The starting design is a nanobody that sits against a mostly helical surface of a bacterial carboxymuconolactone decarboxylase-like domain-containing protein. Nothing here is measured: the structures and the effects on binding are all computational predictions.

Target sequence: MYYPKIYQKFIKRYPDLFESFKALGHQCRNAGPIPEKYQNLIKLGIAIGGDSRGAVMSGTRKALQSGASPEEIFHTVLLSLTTTGFPNMMGAMALVDEVIRSTSIDGREKDR

Starting nanobody: EVQLLESGGGEVQPGGSLRLSCAASGFTFSKYEMSWYRQAPGKQREWVSTINYKGGGFYAESVKGRFTISRDNAKNTLYLQMSSLRAEDTAVYYCAKPREDGFPIGPSDYSWGQGTLVTVKP

Folding the sequences together gives this model.
Amino acid sequence: MYYPKIYQKFIKRYPDLFESFKALGHQCRNAGPIPEKYQNLIKLGIAIGGDSRGAVMSGTRKALQSGASPEEIFHTVLLSLTTTGFPNMMGAMALVDEVIRSTSIDGREKDR
Amino acid sequence: EVQLLESGGGEVQPGGSLRLSCAASGFTFSKYEMSWYRQAPGKQREWVSTINYKGGGFYAESVKGRFTISRDNAKNTLYLQMSSLRAEDTAVYYCAKPREDGFPIGPSDYSWGQGTLVTVKP
């Protein structure tokens, strides 16, 4: 996972707050009909718009784990072109490509 | 010239196993992620699995836990081990190599093999 040290420190210092935040996230995910794969592609698009290296890389891993193809993930990045601009979209392409090329050898890694 | 030659298809009973192979030539095999796709009659070609150049595998939800992608870089060969086969797995299976200068977004972004038929008898 691409978490900054400050994020890891936050989780350790405030575990109950983090747990409440995760619970809210689960409720958001379960509130409607969108299948998990597409939820993860949407959240990847949001991460690209937020210009967060860690969120883009983590979002890519989650999309892969929920069964999104590399094609679907690259298409998600391309869709950001007209919303976030070419430099931001190309940065996201590079991050997504890095995750796809370098993810764990066994490929069955369960990531949360 | 890129060449991809699939083999190992055949007829099996439900619950059975097959191992598909794809012999690759015309490029530096170890430098590329490689994929399996399949196409059932009357349907669009569907992504099955991808293996990156470090050996990490990714799977469509419909095959996760039943199929395992692997590669042998010394033999320039891609594999798909299929277990717990079901009637819906009946399809022509294709090996795919991404084109050198792109991020694959559609079928024209790949070089394709000729395919090998897998039939799971009802």
């Amino acid at each position: 996972m691409y978490y900054p040290k400050i994020y890891q420190k936050f989780i350790k210092r405030y575990p109950d707050l983090f747990e409440s935040f995760k619970a809210l996230g689960h409720q958001c995910r379960n509130a409607g009909p969108i299948p998990e794969k597409y939820q993860n592609l949407i959240k990847l698009g949001i991460a690209i718009g937020g210009d967060s290296r860690g969120a883009v890389m983590s979002g890519t891993r989650k999309a892969l784990q929920s069964g999104a193809s590399p094609e679907e993930i690259f298409h998600t990045v391309l869709l950001s072109l007209t919303t976030t601009g070419f430099p931001n979209m190309m940065g996201a392409m590079a991050l997504v490509d890095e995750v796809i090329r370098s993810t764990s050898i066994d490929g069955r890694e369960k990531d949360r | 010239e890129v060449q991809l030659l699939e083999s190992g298809g055949g007829e099996v009973q439900p619950g059975g196993s097959l191992r598909l192979s794809c012999a690759a030539s015309g490029f530096t095999f170890s430098k590329y992620e490689m994929s399996w796709y399949r196409q059932a009659p009357g349907k669009q070609r569907e992504w099955v699995s991808t293996i990156n150049y470090k050996g990490g595998g990714f799977y469509a939800e419909s095959v996760k836990g039943r199929f395992t992608i692997s590669r042998d870089n010394a033999k320039n060969t891609l594999y798909l081990q299929m277990s717990s086969l079901r009637a819906e797995d009946t399809a022509v299976y294709y090996c795919a190599k991404p084109r050198e200068d792109g991020f694959p977004i559609g079928p024209s972004d790949y070089s394709w093999g000729q395919g090998t038929l897998v039939t799971v008898k009802p």

Numbering runs sequentially along each chain and follows no antibody scheme. In the binder's CDR2, Phe58 rests on target Leu64, Ile100 and Thr103, while Asn52 hydrogen-bonds to the target backbone. From CDR3, Phe103, Pro104 and Ile105 cover target Met93, Phe74, His75 and Leu78. Framework residues Tyr37 and Trp47 meet the target stretch from Ala68 to Glu71, and Glu33 of CDR1 pairs with target Arg101. Each candidate is built on the best design so far, the baseline, and compared with it.

The binder bearing Gly55Asp is predicted to stick to the target about as well as the baseline. This CDR2 glycine only grazes target Ser104 and Ile105, and the aspartate only grazes target Lys110, forming no salt bridge. Gly55 stays.

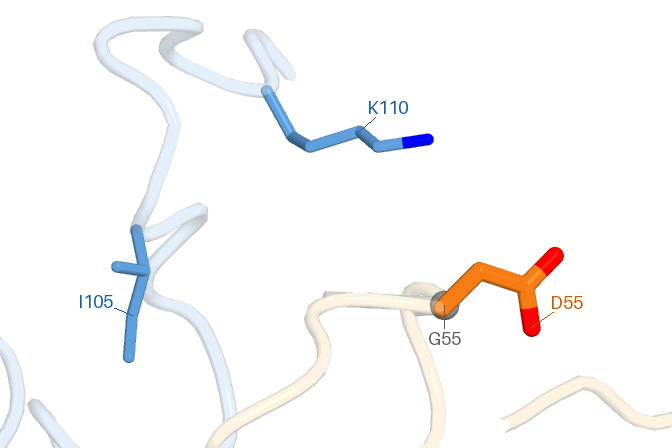
Gly55Asp near target Ile105 and Lys110, with the old side chain in gray, the new one in orange and target residues in blue. Throughout, dashed lines are the polar contacts of just the one model drawn; the text counts only contacts that most of the models share.

For Phe58His, the predicted consequence for complex formation is a loss. The phenylalanine lies on target Leu64, Ile100 and Thr103, whereas the histidine cannot be placed reliably. A smaller, more polar ring probably suits this largely nonpolar patch less well, and Phe58 stays.

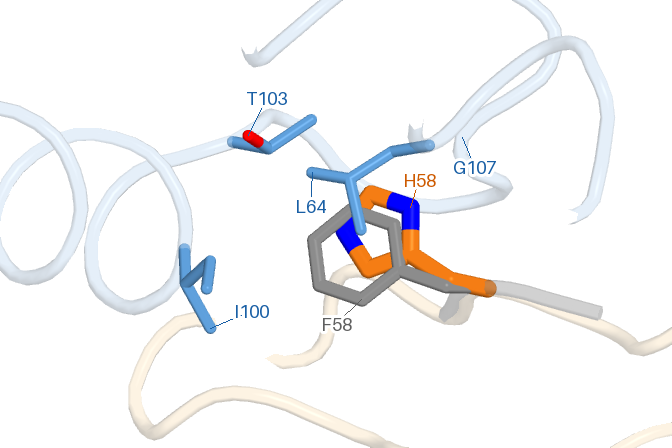
Phe58His with target Leu64, Ile100, Thr103 and Gly107.

Glu33Leu is classed as affinity-enhancing in the prediction. The glutamate forms a salt bridge with target Arg101, but it also sits close to the like charge of target Asp97. Leucine gives up the bridge and settles against target Ile100. Relief from repulsion and a new hydrophobic contact seem to outweigh the lost ion pair. This candidate becomes the baseline.

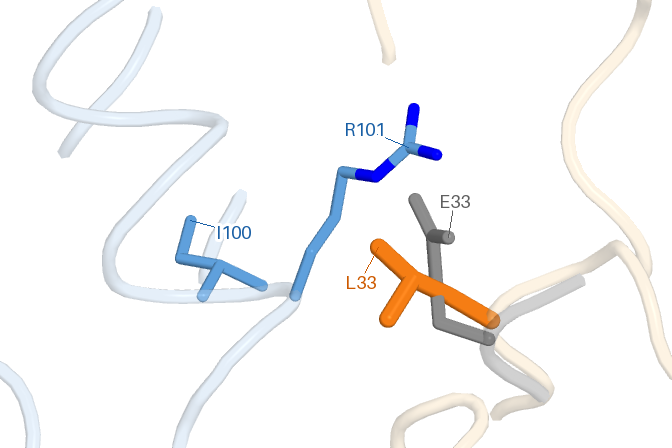
Glu33Leu with target Ile100 and Arg101.

With Phe103Val, the binder is expected to hold the target about as well as the baseline. The CDR3 phenylalanine leans on target Met93, and valine touches both that residue and target Phe74. A smaller hydrophobic side chain appears adequate in this setting, but it is not carried forward.

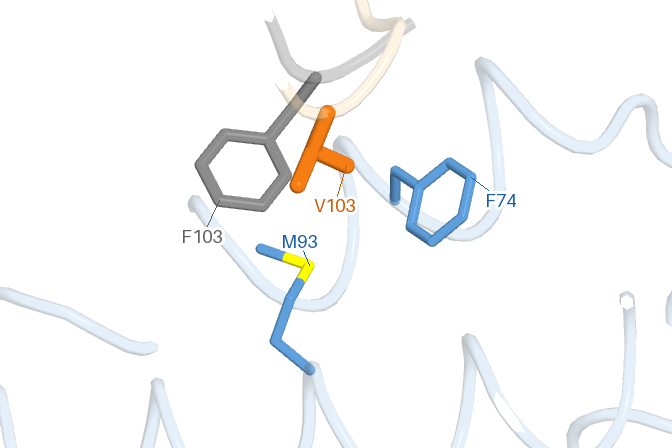
Phe103Val with target Phe74 and Met93.

Tyr110Asp brings a loss in computed binding. The CDR3 tyrosine lies against target Glu71, while aspartate finds no lasting partner and may be repelled by that acid. Binder Leu33, Asn52 and Lys54 also lose their packing on target Ile100, Arg101 and Ser102, although binder Pro104 gains target Pro70. Tyr110 is retained.

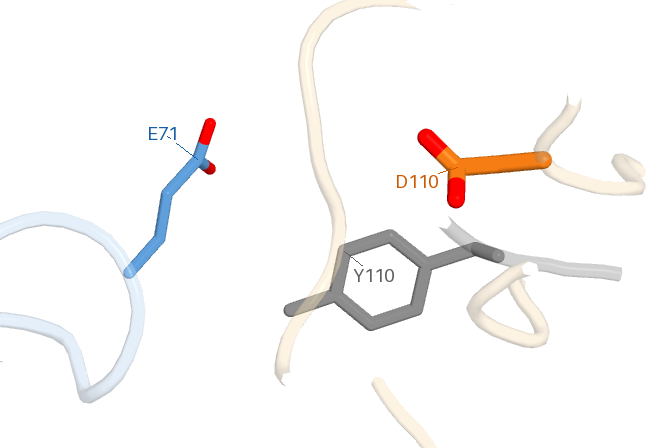
Tyr110Asp with target Glu71.

The predicted classification for Lys54Gln is affinity-neutral. Both side chains rest against target Ser102, so this CDR2 contact does not seem to need a positive charge. The baseline is unchanged.

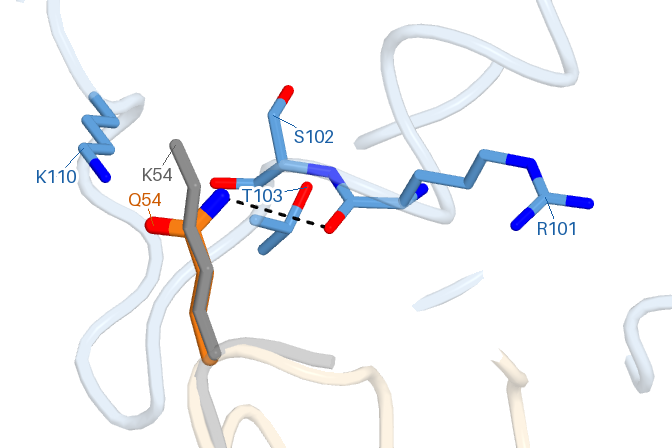
Lys54Gln with target Arg101, Ser102, Thr103 and Lys110.

The binder bearing Phe58Val is predicted to stick far worse than the baseline. In place of a ring spanning target Leu64, Ile100 and Thr103, there is a valine whose position is uncertain. Valine is nonpolar but short, which suggests that the patch needs reach and surface area as well as hydrophobicity. The substitution is dropped.

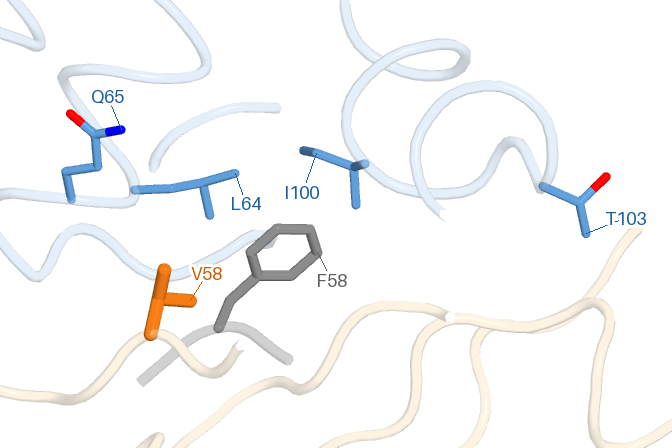
Phe58Val with target Leu64, Gln65, Ile100 and Thr103.

For Tyr53Ile, the modelled effect on complex formation is a gain. The CDR2 tyrosine presses against target Arg101, which isoleucine hardly reaches. The contacts do not explain the improvement, though they suggest the ring is dispensable. Ile53 joins Leu33 in the baseline.

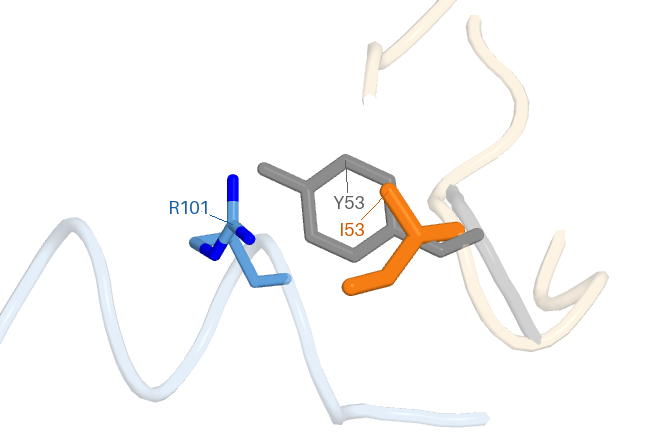
Tyr53Ile with target Arg101.

Leu33Met/Pro104Trp is computed to be strongly affinity-reducing. Methionine keeps leucine's contact with target Ile100. Tryptophan keeps proline's contact with target Phe74 and extends to target Asp97 and Arg101, while binder Tyr110 comes off target Glu71. Trading a compact, rigid proline for a bulky ring may distort CDR3, but the two substitutions are not tested apart. Neither is kept.

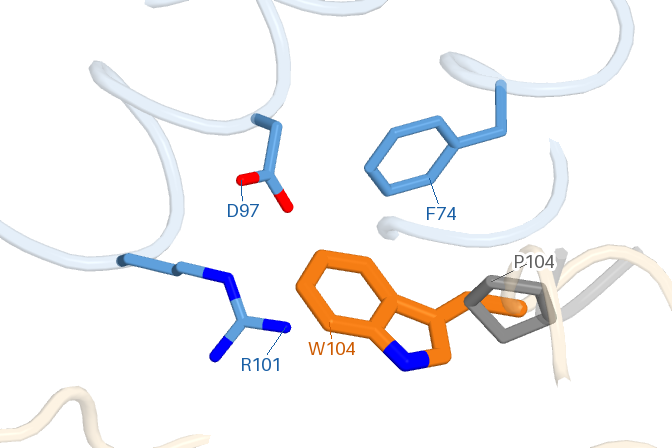
Pro104Trp with target Phe74, Asp97 and Arg101.

A binder carrying Phe58Leu/Phe103Met is expected to hold the target less well than the baseline. Binder Phe58 now covers target Leu64, Thr103 and Ile105, of which leucine reaches only Leu64. Methionine preserves the contact with target Met93, and the backbone of binder Gly106 gains a hydrogen bond to target Glu71. Reduced coverage at position 58 is the likelier cause, given the single substitutions there. The pair is set aside.

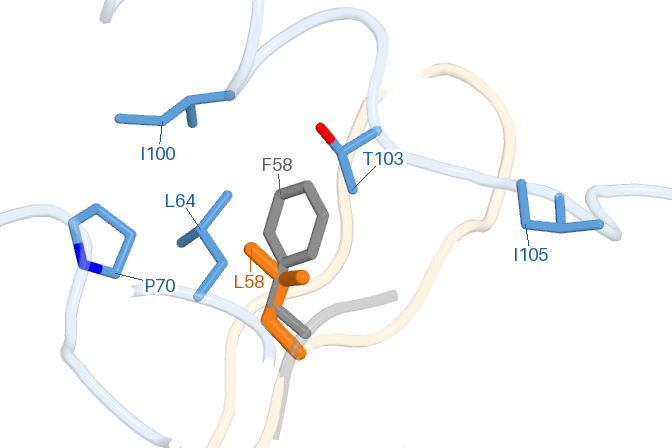
Phe58Leu with target Leu64, Pro70, Ile100, Thr103 and Ile105.

Gly57Ala makes no appreciable difference to predicted complex formation. The CDR2 glycine brushes target Ile105, and alanine has no persistent contact, so little seems to be at stake here. Gly57 stays.

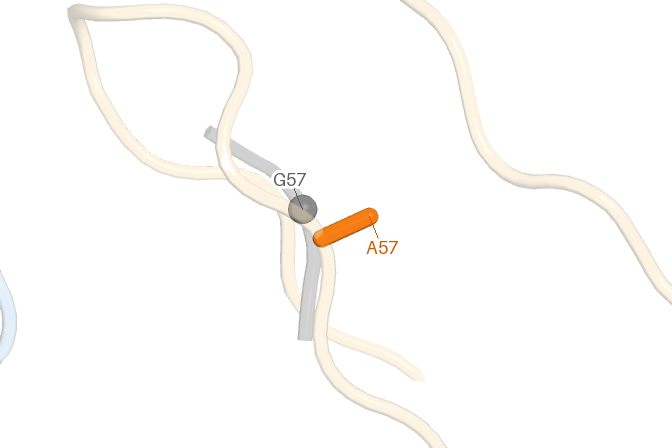
Gly57Ala, with no target residue close enough to be drawn.

Phe58Tyr/Ile105Leu is classed as affinity-neutral by computation. Tyrosine keeps an aromatic ring on target Leu64 and Thr103 and lies on target Ile100 in place of target Ile105. It also hydrogen-bonds to target Thr103 and the backbone of target Val99 and Ile100. In CDR3, leucine retains target Phe74 and His75 but loses Leu78, while binder Tyr110 gains a hydrogen bond to target Glu71. The substitutions may each be neutral or may offset one another, and the baseline stands.

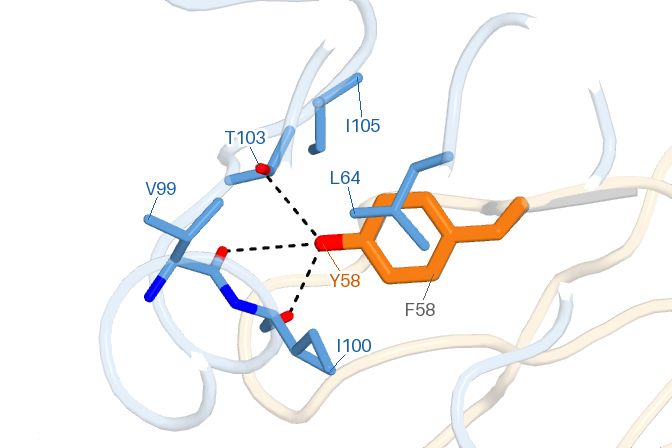
Phe58Tyr with target Leu64, Val99, Ile100, Thr103 and Ile105.

The binder bearing Ile53Asp/Lys54Glu is predicted to stick better than the baseline. Aspartate, like isoleucine, only skims target Arg101. Glutamate leaves lysine's partner, target Ser102, to lie along target Lys110 and form a salt bridge with it. At target Glu71, a backbone hydrogen bond from binder Gly106 appears and the packing of binder Tyr110 disappears. Two acids plausibly complement the basic target residues nearby, though neither can be credited alone. Both enter the baseline.

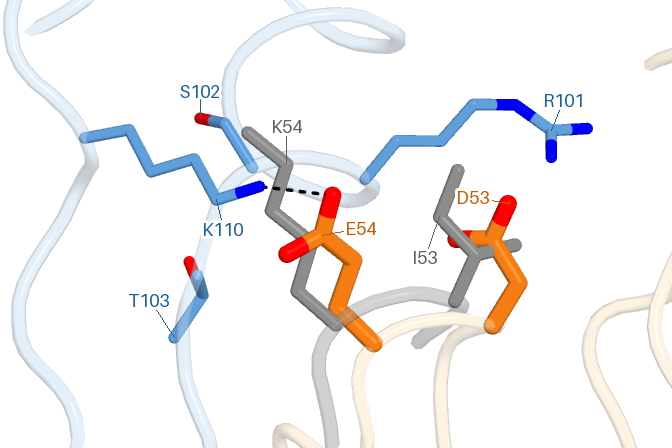
Ile53Asp/Lys54Glu with target Arg101, Ser102, Thr103 and Lys110.

The computed consequence of Gly106Ser is a loss of binding. Glycine's backbone hydrogen bond to target Glu71 goes, and serine makes no stable contact. Binder Tyr110 returns to that glutamate, but binder Asp101 loses a salt bridge it makes in the baseline with target Arg101, and binder Phe103 loses its contacts with target Phe74 and Asp97. Glycine may allow a CDR3 conformation that serine disfavors, and it is retained.

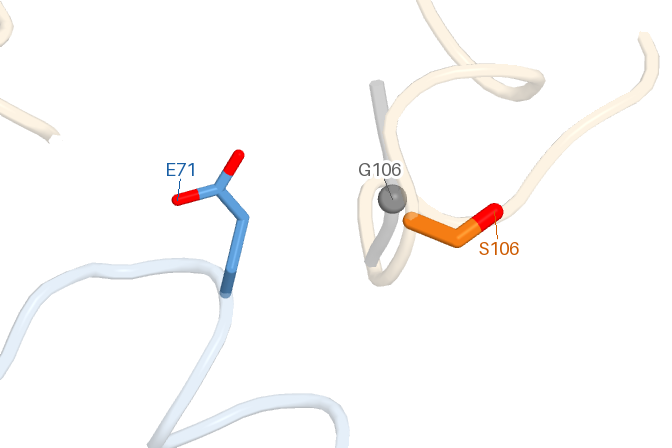
Gly106Ser with target Glu71.

Tyr59Leu is predicted to be affinity-reducing. Either side chain at this CDR2 position makes only glancing contact with target Gly67. Yet binder Asp101 again parts from target Arg101, and binder Phe103 from target Phe74 and Asp97. The local contacts offer no explanation, so the effect may be indirect. Tyr59 stays.

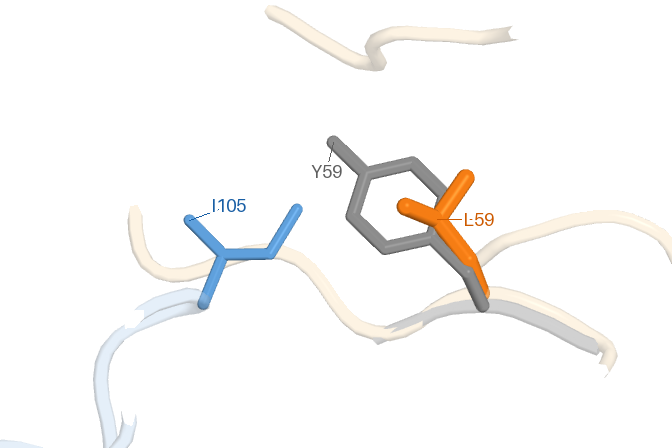
Tyr59Leu with target Ile105.

With Thr50Val/Phe103Leu, the binder is expected to hold the target far less well than the baseline. In CDR2, valine sits on target Pro70 as threonine does. Leucine keeps only Met93 of phenylalanine's target partners Phe74, Met93 and Asp97. The binder also loses the Asp101 salt bridge, the Gly106 hydrogen bond and the contact of Phe58 with target Ile100, while its Glu54 and Tyr110 pick up target Ser102 and Glu71. The ring may matter more now than when Phe103Val was tolerated, but Thr50Val could also be responsible. Neither is kept.

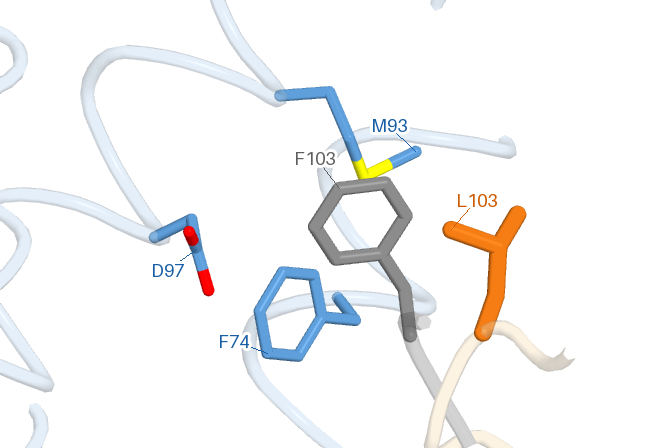
Phe103Leu with target Phe74, Met93 and Asp97.

For Pro107Asn, the modelled effect on complex formation is a loss. Both residues sit at the fringe of target Glu71, but with asparagine, binder Asp101 loses target Arg101 and binder Phe103 loses target Asp97. Proline's restricted backbone probably helps hold CDR3 in shape, and it remains in the baseline.

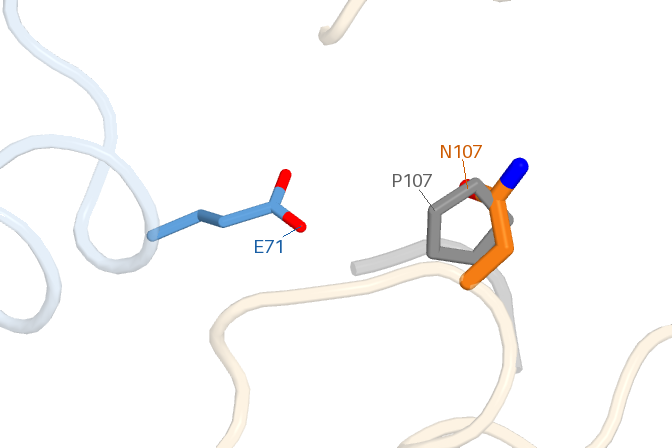
Pro107Asn with target Glu71.

The computed classification for Glu54Gln/Ile105Met is affinity-neutral. Glutamine replaces the salt bridge to target Lys110 with a hydrogen bond, and methionine covers target Phe74, His75 and Leu78 just as isoleucine does. Unless the two changes compensate for each other, the salt bridge itself is not essential. The baseline is unchanged.

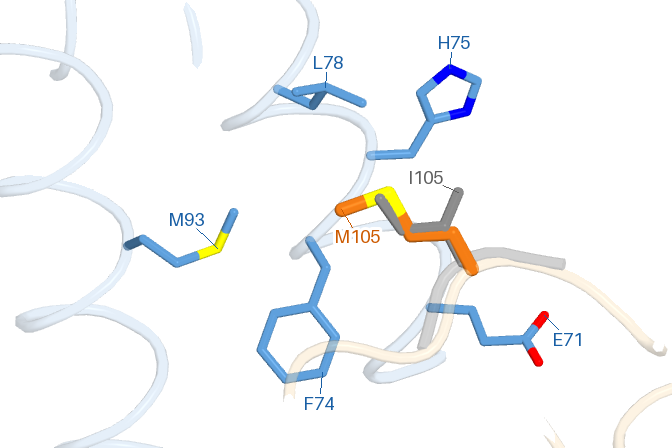
Ile105Met with target Glu71, Phe74, His75, Leu78 and Met93.

The best design overall carries Glu33Leu/Tyr53Asp/Lys54Glu relative to the start. It ranks far above the starting design in predicted binding, and its interface is modelled with moderate confidence.

Final nanobody: EVQLLESGGGEVQPGGSLRLSCAASGFTFSKYLMSWYRQAPGKQREWVSTINDEGGGFYAESVKGRFTISRDNAKNTLYLQMSSLRAEDTAVYYCAKPREDGFPIGPSDYSWGQGTLVTVKP

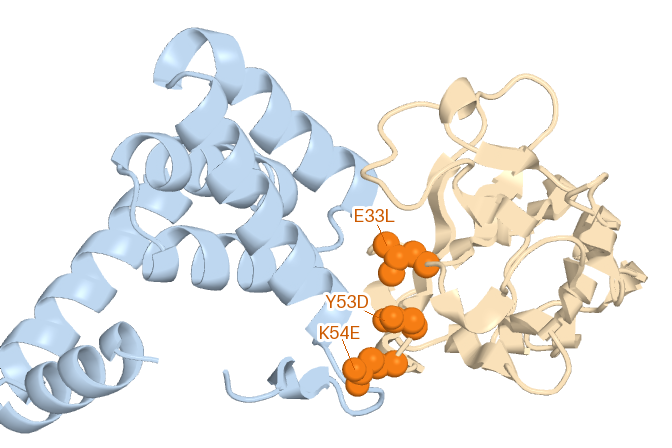
The whole final complex, with the target in pale blue, the binder in pale orange and the side chains that differ from the start as orange spheres.

Against this target, the predictions favor a large aromatic side chain at binder position 58, spread over target Leu64, Ile100 and Thr103. Phenylalanine serves and tyrosine is tolerated within a pair, whereas histidine, valine and the pair containing leucine all fall behind. At binder position 33, leucine against target Ile100 is preferred to an acid beside target Asp97. Acids are better placed at binder positions 53 and 54, near target Arg101 and Lys110, although glutamine also appears acceptable at 54.

In CDR3, the predictions favor hydrophobic cover for target Phe74, His75, Leu78 and Met93. Binder Phe103, Pro104 and Ile105 supply it, and position 105 accepts leucine or methionine in the pairs tried. Binder Asp101 and Gly106 add polar links to target Arg101 and Glu71. Binder Tyr37, Trp47, Asn52 and Lys64 also contact the target, but their preferences are untested. The predictions argue against aspartate at binder position 110 and against the pairs Leu33Met/Pro104Trp and Thr50Val/Phe103Leu. They also favor keeping binder Tyr59, Gly106 and Pro107, which offer little or no side-chain contact themselves but whose replacement costs contacts elsewhere.